# Side-chain replacements in a nanobody against a DUF2500 family protein

The site on this DUF2500 family protein from Bacillota mixes acidic side chains with methionines, tyrosines and small aliphatic groups, spread over strands and loops. A binder has to cover the nonpolar surface without depriving nearby carboxylates and backbone groups of polar partners. All structures here are computer models, and all effects on binding are predicted from them, not measured.

Target sequence: MKKEEAIIRVEATLVNKQTANYNAVEGLEDPMEMYELDFEANGKIVSFEVSIFEYQVVEVGMKGLLVYKGVDLISFGNWIKDFKMK

Starting nanobody: QVQLQESGGGLVQPGGSLRLSCAASGFEFRFYRFSWVRQAPGEGREWVSYIGRKGLYKYYARSVKGRFTIARDNVKNTLYLLMDSLKSDDTAVYYCARGPLKLGGPFDYDHWGQGTQVTVSS

Computed backbone of the complex, before any changes:
């Protein structure tokens, strides 16, 4: 059965930026880098795994149109852009 | 109710391959991070691999890097571990585990599967 995910467009505020960097987890040689953004929209938190480049261009408190599909962040305001969108 | 069910284990010769699956139900699979963790007879649990929510970040223990591949299918709500070039040292029960729940904290898991046995023997 195919699970269909809709594109959601909602005004949102970036309320949290999270990163983790776990070193030496059971002999792991490289750090485990992970970047996430948390947005508040309509009284709910939605969170996304993002690249370092997306992570670095936003700050907590920024407001704008959030566009996403399931777990995929598509765009946020003028700071994170989809190449398909102008 | 949260459920994680591993499958795909078995007996295989050294150098062989297996694909483990972890079928998830009772929660929104796509919003969670996962690991594979294994336990050999008489040993403690050993972290094997990690995958983030959309698979942008994947990590492997040094002992399996280059031989194992973690993947997820957020449509089928299934986690995978593709195991190549298996060695006798890979013999263990393999668990899928949901976590961590929050980045920046301890690497903890709130739900575990029941495990699937992998035995590598000539």
């Amino acid at each position: 059965m195919k699970k269909e995910e809709a594109i959601i467009r909602v005004e949102a505020t970036l309320v949290n930026k999270q990163t983790a960097n776990y070193n030496a987890v059971e002999g792991l040689e490289d750090p485990m880098e992970m970047y996430e953004l948390d947005f508040e929209a309509n009284g709910k938190i939605v969170s996304f795994e993002v690249s370092i480049f997306e992570y670095q261009v936003v700050e907590v408190g920024m407001k704008g149109l959030l566009v996403y599909k399931g777990v995929d962040l598509i765009s946020f305001g003028n700071w994170i852009k989809d190449f398909k969108m102008k | 109710q949260v459920q994680l069910q591993e499958s795909g284990g078995g007996l295989v010769q050294p150098g062989g391959s297996l694909r483990l699956s972890c079928a998830a139900s009772g929660f929104e699979f796509r919003f969670y991070r996962f690991s594979w963790v294994r336990q050999a007879p008489g040993e403690g649990r050993e972290w094997v691999s990690y995958i983030g929510r959309k698979g942008l970040y994947k990590y492997y223990a040094r002992s399996v890097k280059g031989r194992f591949t973690i993947a997820r299918d957020n449509v089928k709500n299934t986690l995978y571990l593709l195991m190549d070039s298996l060695k006798s040292d890979d013999t263990a029960v393999y668990y899928c585990a949901r976590g961590p729940l929050k980045l920046g904290g301890p690497f903890d898991y709130d739900h575990w599967g029941q495990g699937t046995q992998v035995t590598v023997s000539s």

Numbering is sequential along each chain, and residues belong to the nanobody unless assigned to the target. Each step is compared with the best design so far, called the reference.

## Step 1: K54Y+Y59H+F107Y

In CDR2, Lys54 contacts target Glu49, while Tyr59 lies against target Met32 and Glu33 and hydrogen-bonds to the latter's backbone. Phe107 in CDR3 has no stable partner. Replacing all three is expected to reduce affinity sharply. No reliable binding pose emerges, so the cause cannot be located.

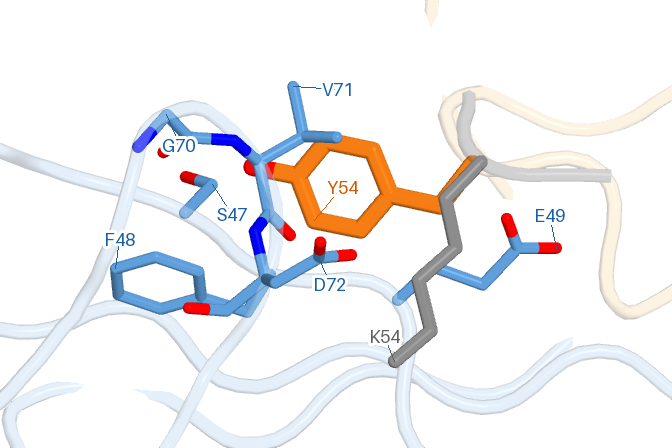
K54Y overlaid on the earlier pose near target Glu49 and Val71, with the old side chain gray, the new one orange and target residues blue. Throughout, dashed lines are the polar contacts of just the one model drawn; a bond that most other predictions lack is treated as absent in the text.

## Step 2: R30Q+K54N+L103F

Arg30 in CDR1 pairs with target Glu5 and touches target Val71, but sits near the like-charged target Lys3. Lys54 contacts target Glu49, and Leu103 in CDR3 covers target Gln18, Ala20, Met34 and Glu36. The combination is expected to enhance affinity and becomes the reference.

Gln30 hydrogen-bonds to target Glu5, Asn54 bonds to the backbone of target Glu49, and Phe103 additionally reaches target Thr19 and Tyr35. Relief of repulsion and broader coverage of the strands may both contribute.

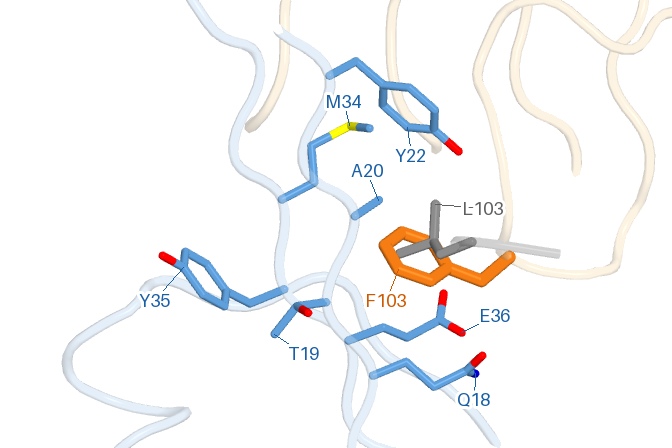
L103F beside target Gln18, Ala20, Met34 and Glu36.

## Step 3: F103Y+F107M

Phe103 spans the target strands, and Phe107 now rests on target Val25 and Met32. These replacements are expected to reduce affinity greatly, and the variant cannot be placed with confidence. Burying the new hydroxyl at 103 may be costly, but so may losing the ring at 107.

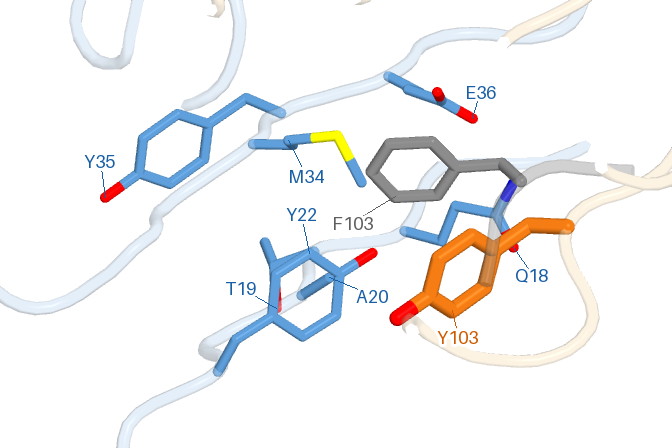
F103Y with target Gln18, Ala20, Met34 and Glu36.

## Step 4: P106V+D108E

In CDR3, Pro106 grazes target Tyr22 and Asp108 has no persistent contact. This pair is expected to enhance affinity, and both replacements are carried forward.

Neither new side chain engages the target steadily. Elsewhere, Tyr50 and Tyr59 gain contact with target Tyr22, and Tyr59 with target Leu28, while some methionine packing and the salt bridge from Arg53 to target Glu36 disappear. The benefit is probably indirect, through a shift in pose.

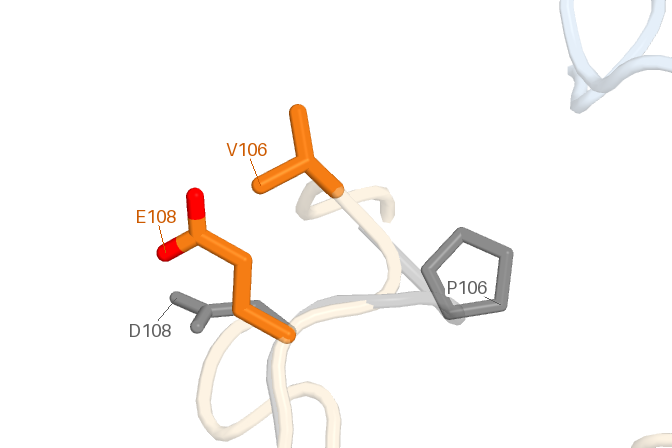
P106V+D108E with the old binder overlaid on the new pose and no target residue near enough to draw.

## Step 5: E28D+V106P

Glu28 in CDR1 lies near the similarly charged target Glu5, and Val106 makes no steady contact. Together the changes are expected to reduce affinity.

Asp28 avoids the charge encounter and Pro106 meets target Tyr22 and Met32, but Tyr50 and Tyr59 give up the contacts gained in step 4. That loss may outweigh the gains.

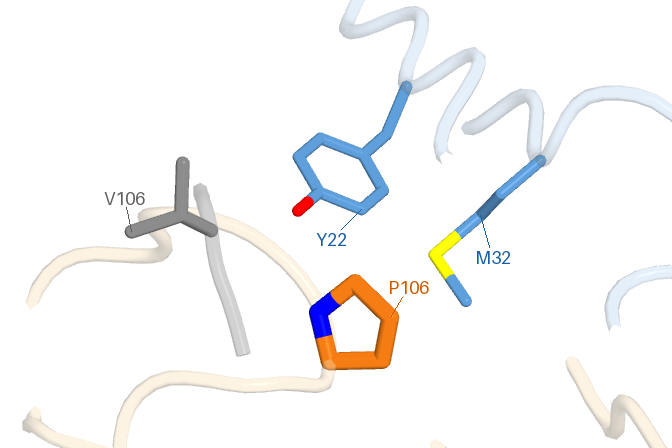
V106P near target Tyr22 and Met32, with the old binder overlaid on the new pose.

## Step 6: P100G+G104S

Within CDR3, Pro100 brushes target Tyr22, and Gly104 skims target Ala20, Tyr22 and Met34. A large reduction in affinity is expected.

Gly100 has no stable contact, Ser104 only grazes target Tyr22, and the tyrosine contacts from step 4 are again lost. Removing proline's rigidity and glycine's freedom plausibly reshapes the loop.

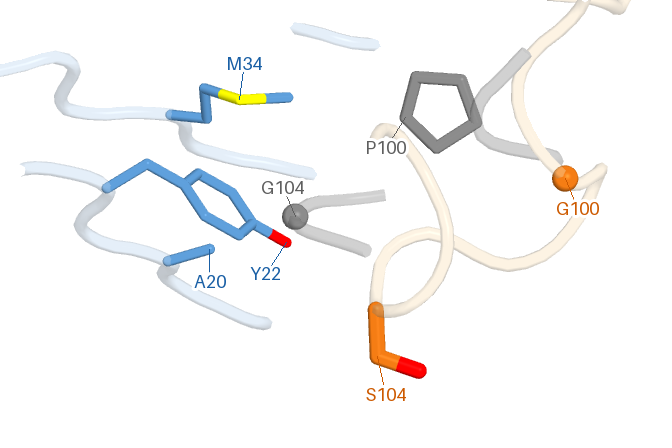
P100G+G104S with target Ala20, Tyr22 and Met34.

## Step 7: F31L+N54I

Phe31 in CDR1 rests on target Val71, and Asn54 hydrogen-bonds to the backbone of target Glu49. The aliphatic replacements are expected to reduce affinity substantially.

Leu31 scarcely reaches target Val71. Ile54 does contact that valine, but the hydrogen bond is gone. The new nonpolar contact apparently cannot repay the lost bond and aromatic packing.

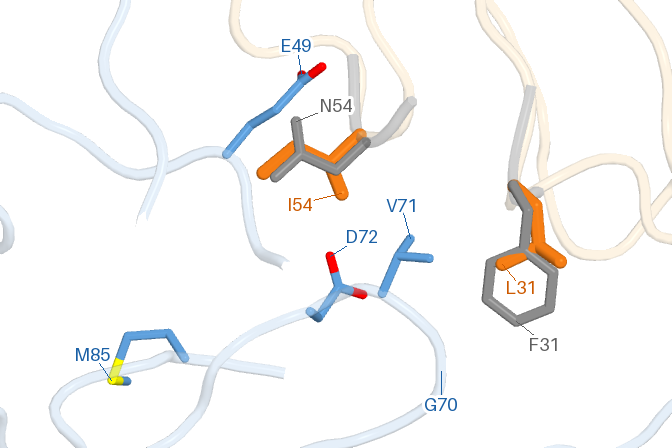
F31L+N54I near target Glu49 and Val71.

## Step 8: P100H+F103V+G105F

Pro100 lightly touches target Tyr22, Gly105 hydrogen-bonds to it through the backbone, and Phe103 covers the strands as far as target Glu49. This set is expected to reduce affinity sharply.

Val103 retains only target Gln18, Met34 and Glu36, Phe105 loses the hydrogen bond, and His100 finds no steady partner. Reduced coverage and a distorted loop are both likely causes.

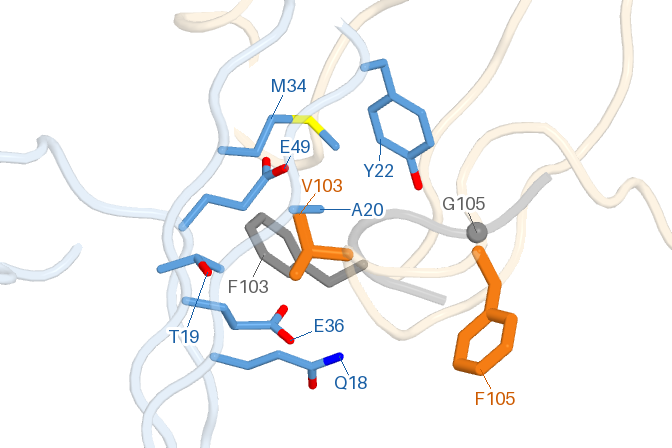
F103V+G105F with target Gln18, Tyr22, Met34 and Glu36.

## Step 9: Q30L+G104Y

Gln30 hydrogen-bonds to target Glu5 and touches target Val71, while Gly104 lies just above target Ala20, Tyr22 and Met34. Here the expected reduction in affinity is large.

Leu30 keeps only the valine contact, and Tyr104 merely brushes target Tyr22. Tyr50 leaves that same tyrosine, and Asn54 loses its hydrogen bond. Bulk at 104 may displace the binder, compounding the polar loss at 30.

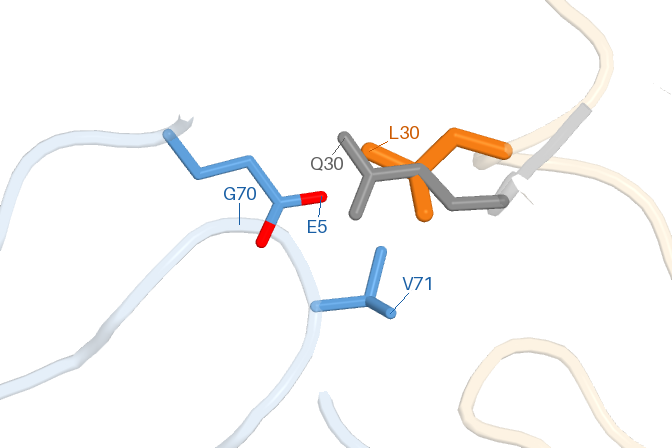
Q30L beside target Glu5, Gly70 and Val71.

## Step 10: L56W+Y59V+G105H

Leu56 in CDR2 contacts target Val50, Tyr59 spreads across target Tyr22, Leu28, Pro31, Met32 and Met34, and Gly105 bonds to target Tyr22. Replacing them is expected to reduce affinity greatly.

Trp56 only grazes target Glu49, Val59 keeps just target Tyr22 and Leu28, and His105 disengages. Framework Lys65 also loses its salt bridge to target Asp30. The damage appears distributed across the interface.

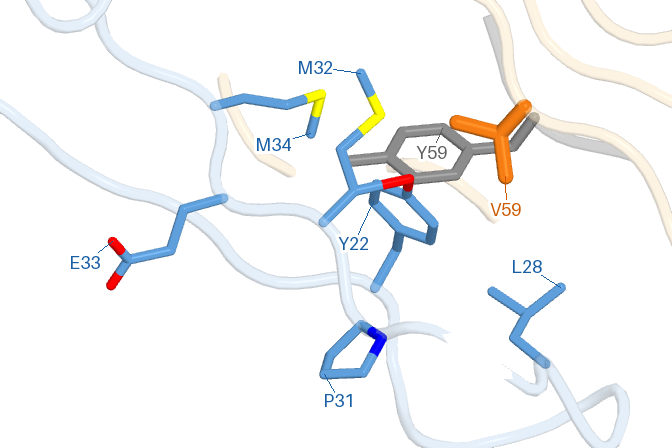
Y59V with target Tyr22, Leu28, Pro31 and Met32.

## Step 11: P100F+G104I

Pro100 and Gly104 both make glancing contact with target Tyr22. Larger hydrophobic residues here are expected to reduce affinity severely. No dependable pose results, although the outcome fits steps 6 and 9 in suggesting that this loop has little room for change.

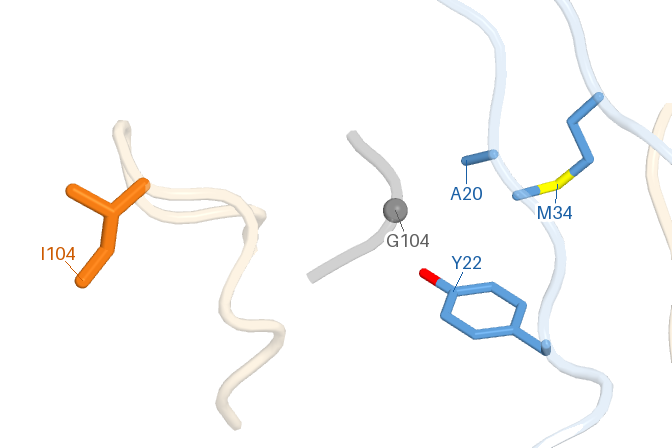
G104I overlaid on the earlier pose near target Ala20, Tyr22 and Met34.

## Step 12: R33Y+R53Y+G105M

Arg33 in CDR1 forms salt bridges with target Glu36 and Glu49. The backbones of Arg53 and Gly105 bond to target Glu49 and Tyr22, respectively. The triple replacement is expected to reduce affinity markedly and yields no credible pose. Removing positive charge opposite the glutamates is a plausible cause, though inseparable from the change at 105.

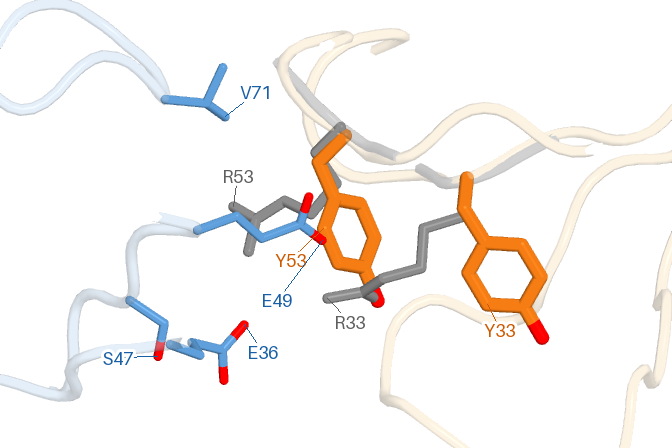
R33Y+R53Y overlaid on the earlier pose near target Glu36 and Glu49.

## Step 13: F31M+Y57T

Phe31 contacts target Val71. Tyr57 in CDR2 lies against target Met34 and Glu49 and hydrogen-bonds to the backbone of target Tyr35 and Val50. A steep reduction in affinity is expected, and the pose is uncertain. Threonine is probably too short to reproduce those bonds, and losing the ring at 31 may add to the cost.

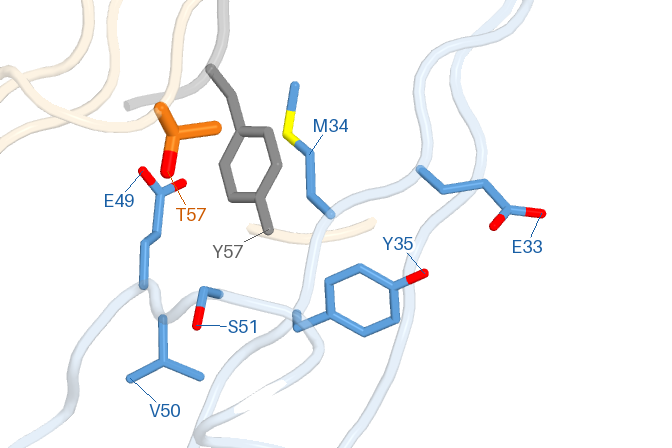
Y57T with target Met34, Tyr35, Glu49 and Val50.

## Step 14: R53Y+Y59I

Arg53 bonds through its backbone to target Glu49, while Tyr59 supplements its broad packing with a hydrogen bond to the backbone of target Met32. The two replacements are expected to reduce affinity greatly. Without a trustworthy pose, contacts offer no explanation, although R53Y is shared with step 12.

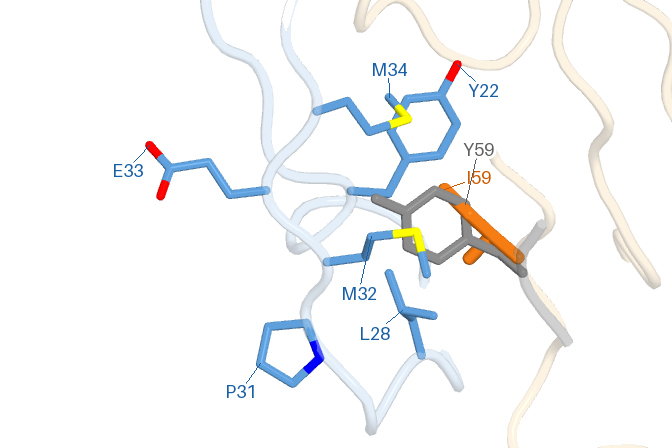
Y59I near target Tyr22, Leu28 and Met32.

## Step 15: Y59T+V106P

Tyr59 covers target Tyr22, Leu28, Pro31, Met32 and Met34, whereas Val106 has no regular partner. This pair is expected to enhance affinity and becomes the reference.

Thr59 touches target Leu28 and Met32, and Pro106 makes no steady contact. Tyr50 gains target Met32, Phe107 gains target Glu26, and Arg53 regains its salt bridge to target Glu36. A smaller residue at 59 may let its neighbors settle closer, but size alone is no guarantee: valine and isoleucine there, like proline at 106, fare poorly in other combinations.

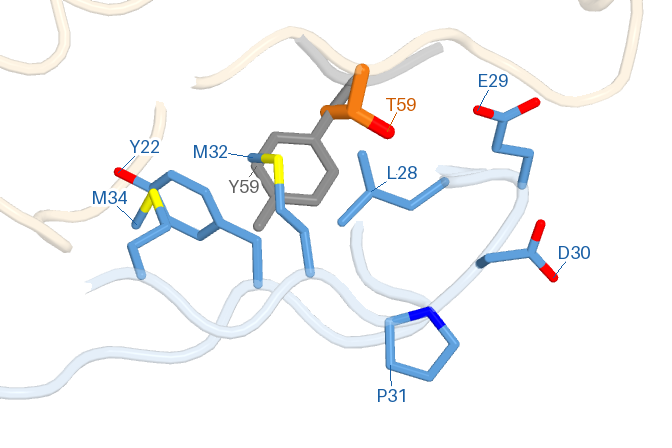
Y59T with target Tyr22, Leu28 and Met32.

## Step 16: F103L+G105P

Phe103 spans the strands, and the backbone of Gly105 bonds to target Tyr22. Replacing both is expected to reduce affinity substantially.

Leu103 holds only target Ala20, Met34 and Glu36. Pro105, which lacks a backbone NH, loses contact. Narrower packing and the missing hydrogen bond probably both matter.

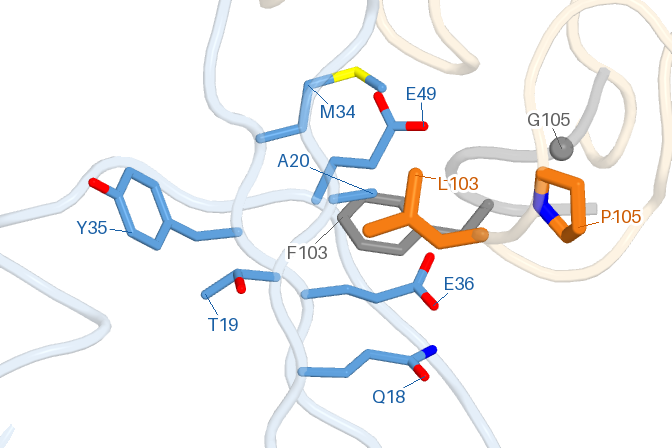
F103L+G105P near target Gln18, Ala20, Met34 and Glu36.

## The resulting design: R30Q+K54N+Y59T+L103F+D108E

The best design comes from step 15, with position 106 back at its original proline. Its interface is confidently modelled, and its replacements together are expected to enhance affinity greatly over the start.

Final sequence: QVQLQESGGGLVQPGGSLRLSCAASGFEFQFYRFSWVRQAPGEGREWVSYIGRNGLYKTYARSVKGRFTIARDNVKNTLYLLMDSLKSDDTAVYYCARGPLKFGGPFEYDHWGQGTQVTVSS

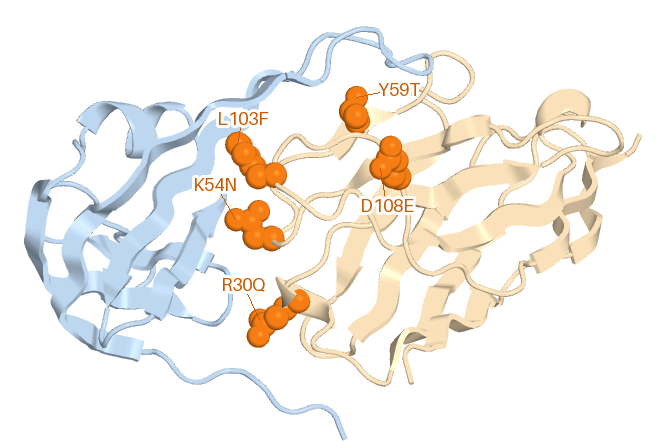
The final complex, with the target pale blue, the binder pale orange and side chains that differ from the start as orange spheres.

## What the target asks of a binder

Because every step combines replacements, preferences at single positions are inferences. The predictions favor aromatic coverage of the nonpolar patches: Phe103 across the strands around target Ala20 and Met34, Phe31 on target Val71, and Tyr50 and Phe107 against target Tyr22. They also favor matched polar partners, with Arg33 and Arg53 facing target Glu36 and Glu49, Lys65 facing target Glu29 and Asp30, neutral Gln30 at target Glu5, and Asn54 and Tyr57 bonding to the target backbone. Position 59 accommodates threonine beside target Leu28 and Met32, at least together with Pro106.

The predictions disfavor smaller side chains at 103 or 57, nonpolar ones at 30 or 54, and removal of the arginines at 33 and 53. Most consistently, they favor leaving Pro100, Gly104 and Gly105 intact. These residues touch little of the target but probably shape the loop that presents Phe103, and every combination that alters one is expected to reduce affinity sharply.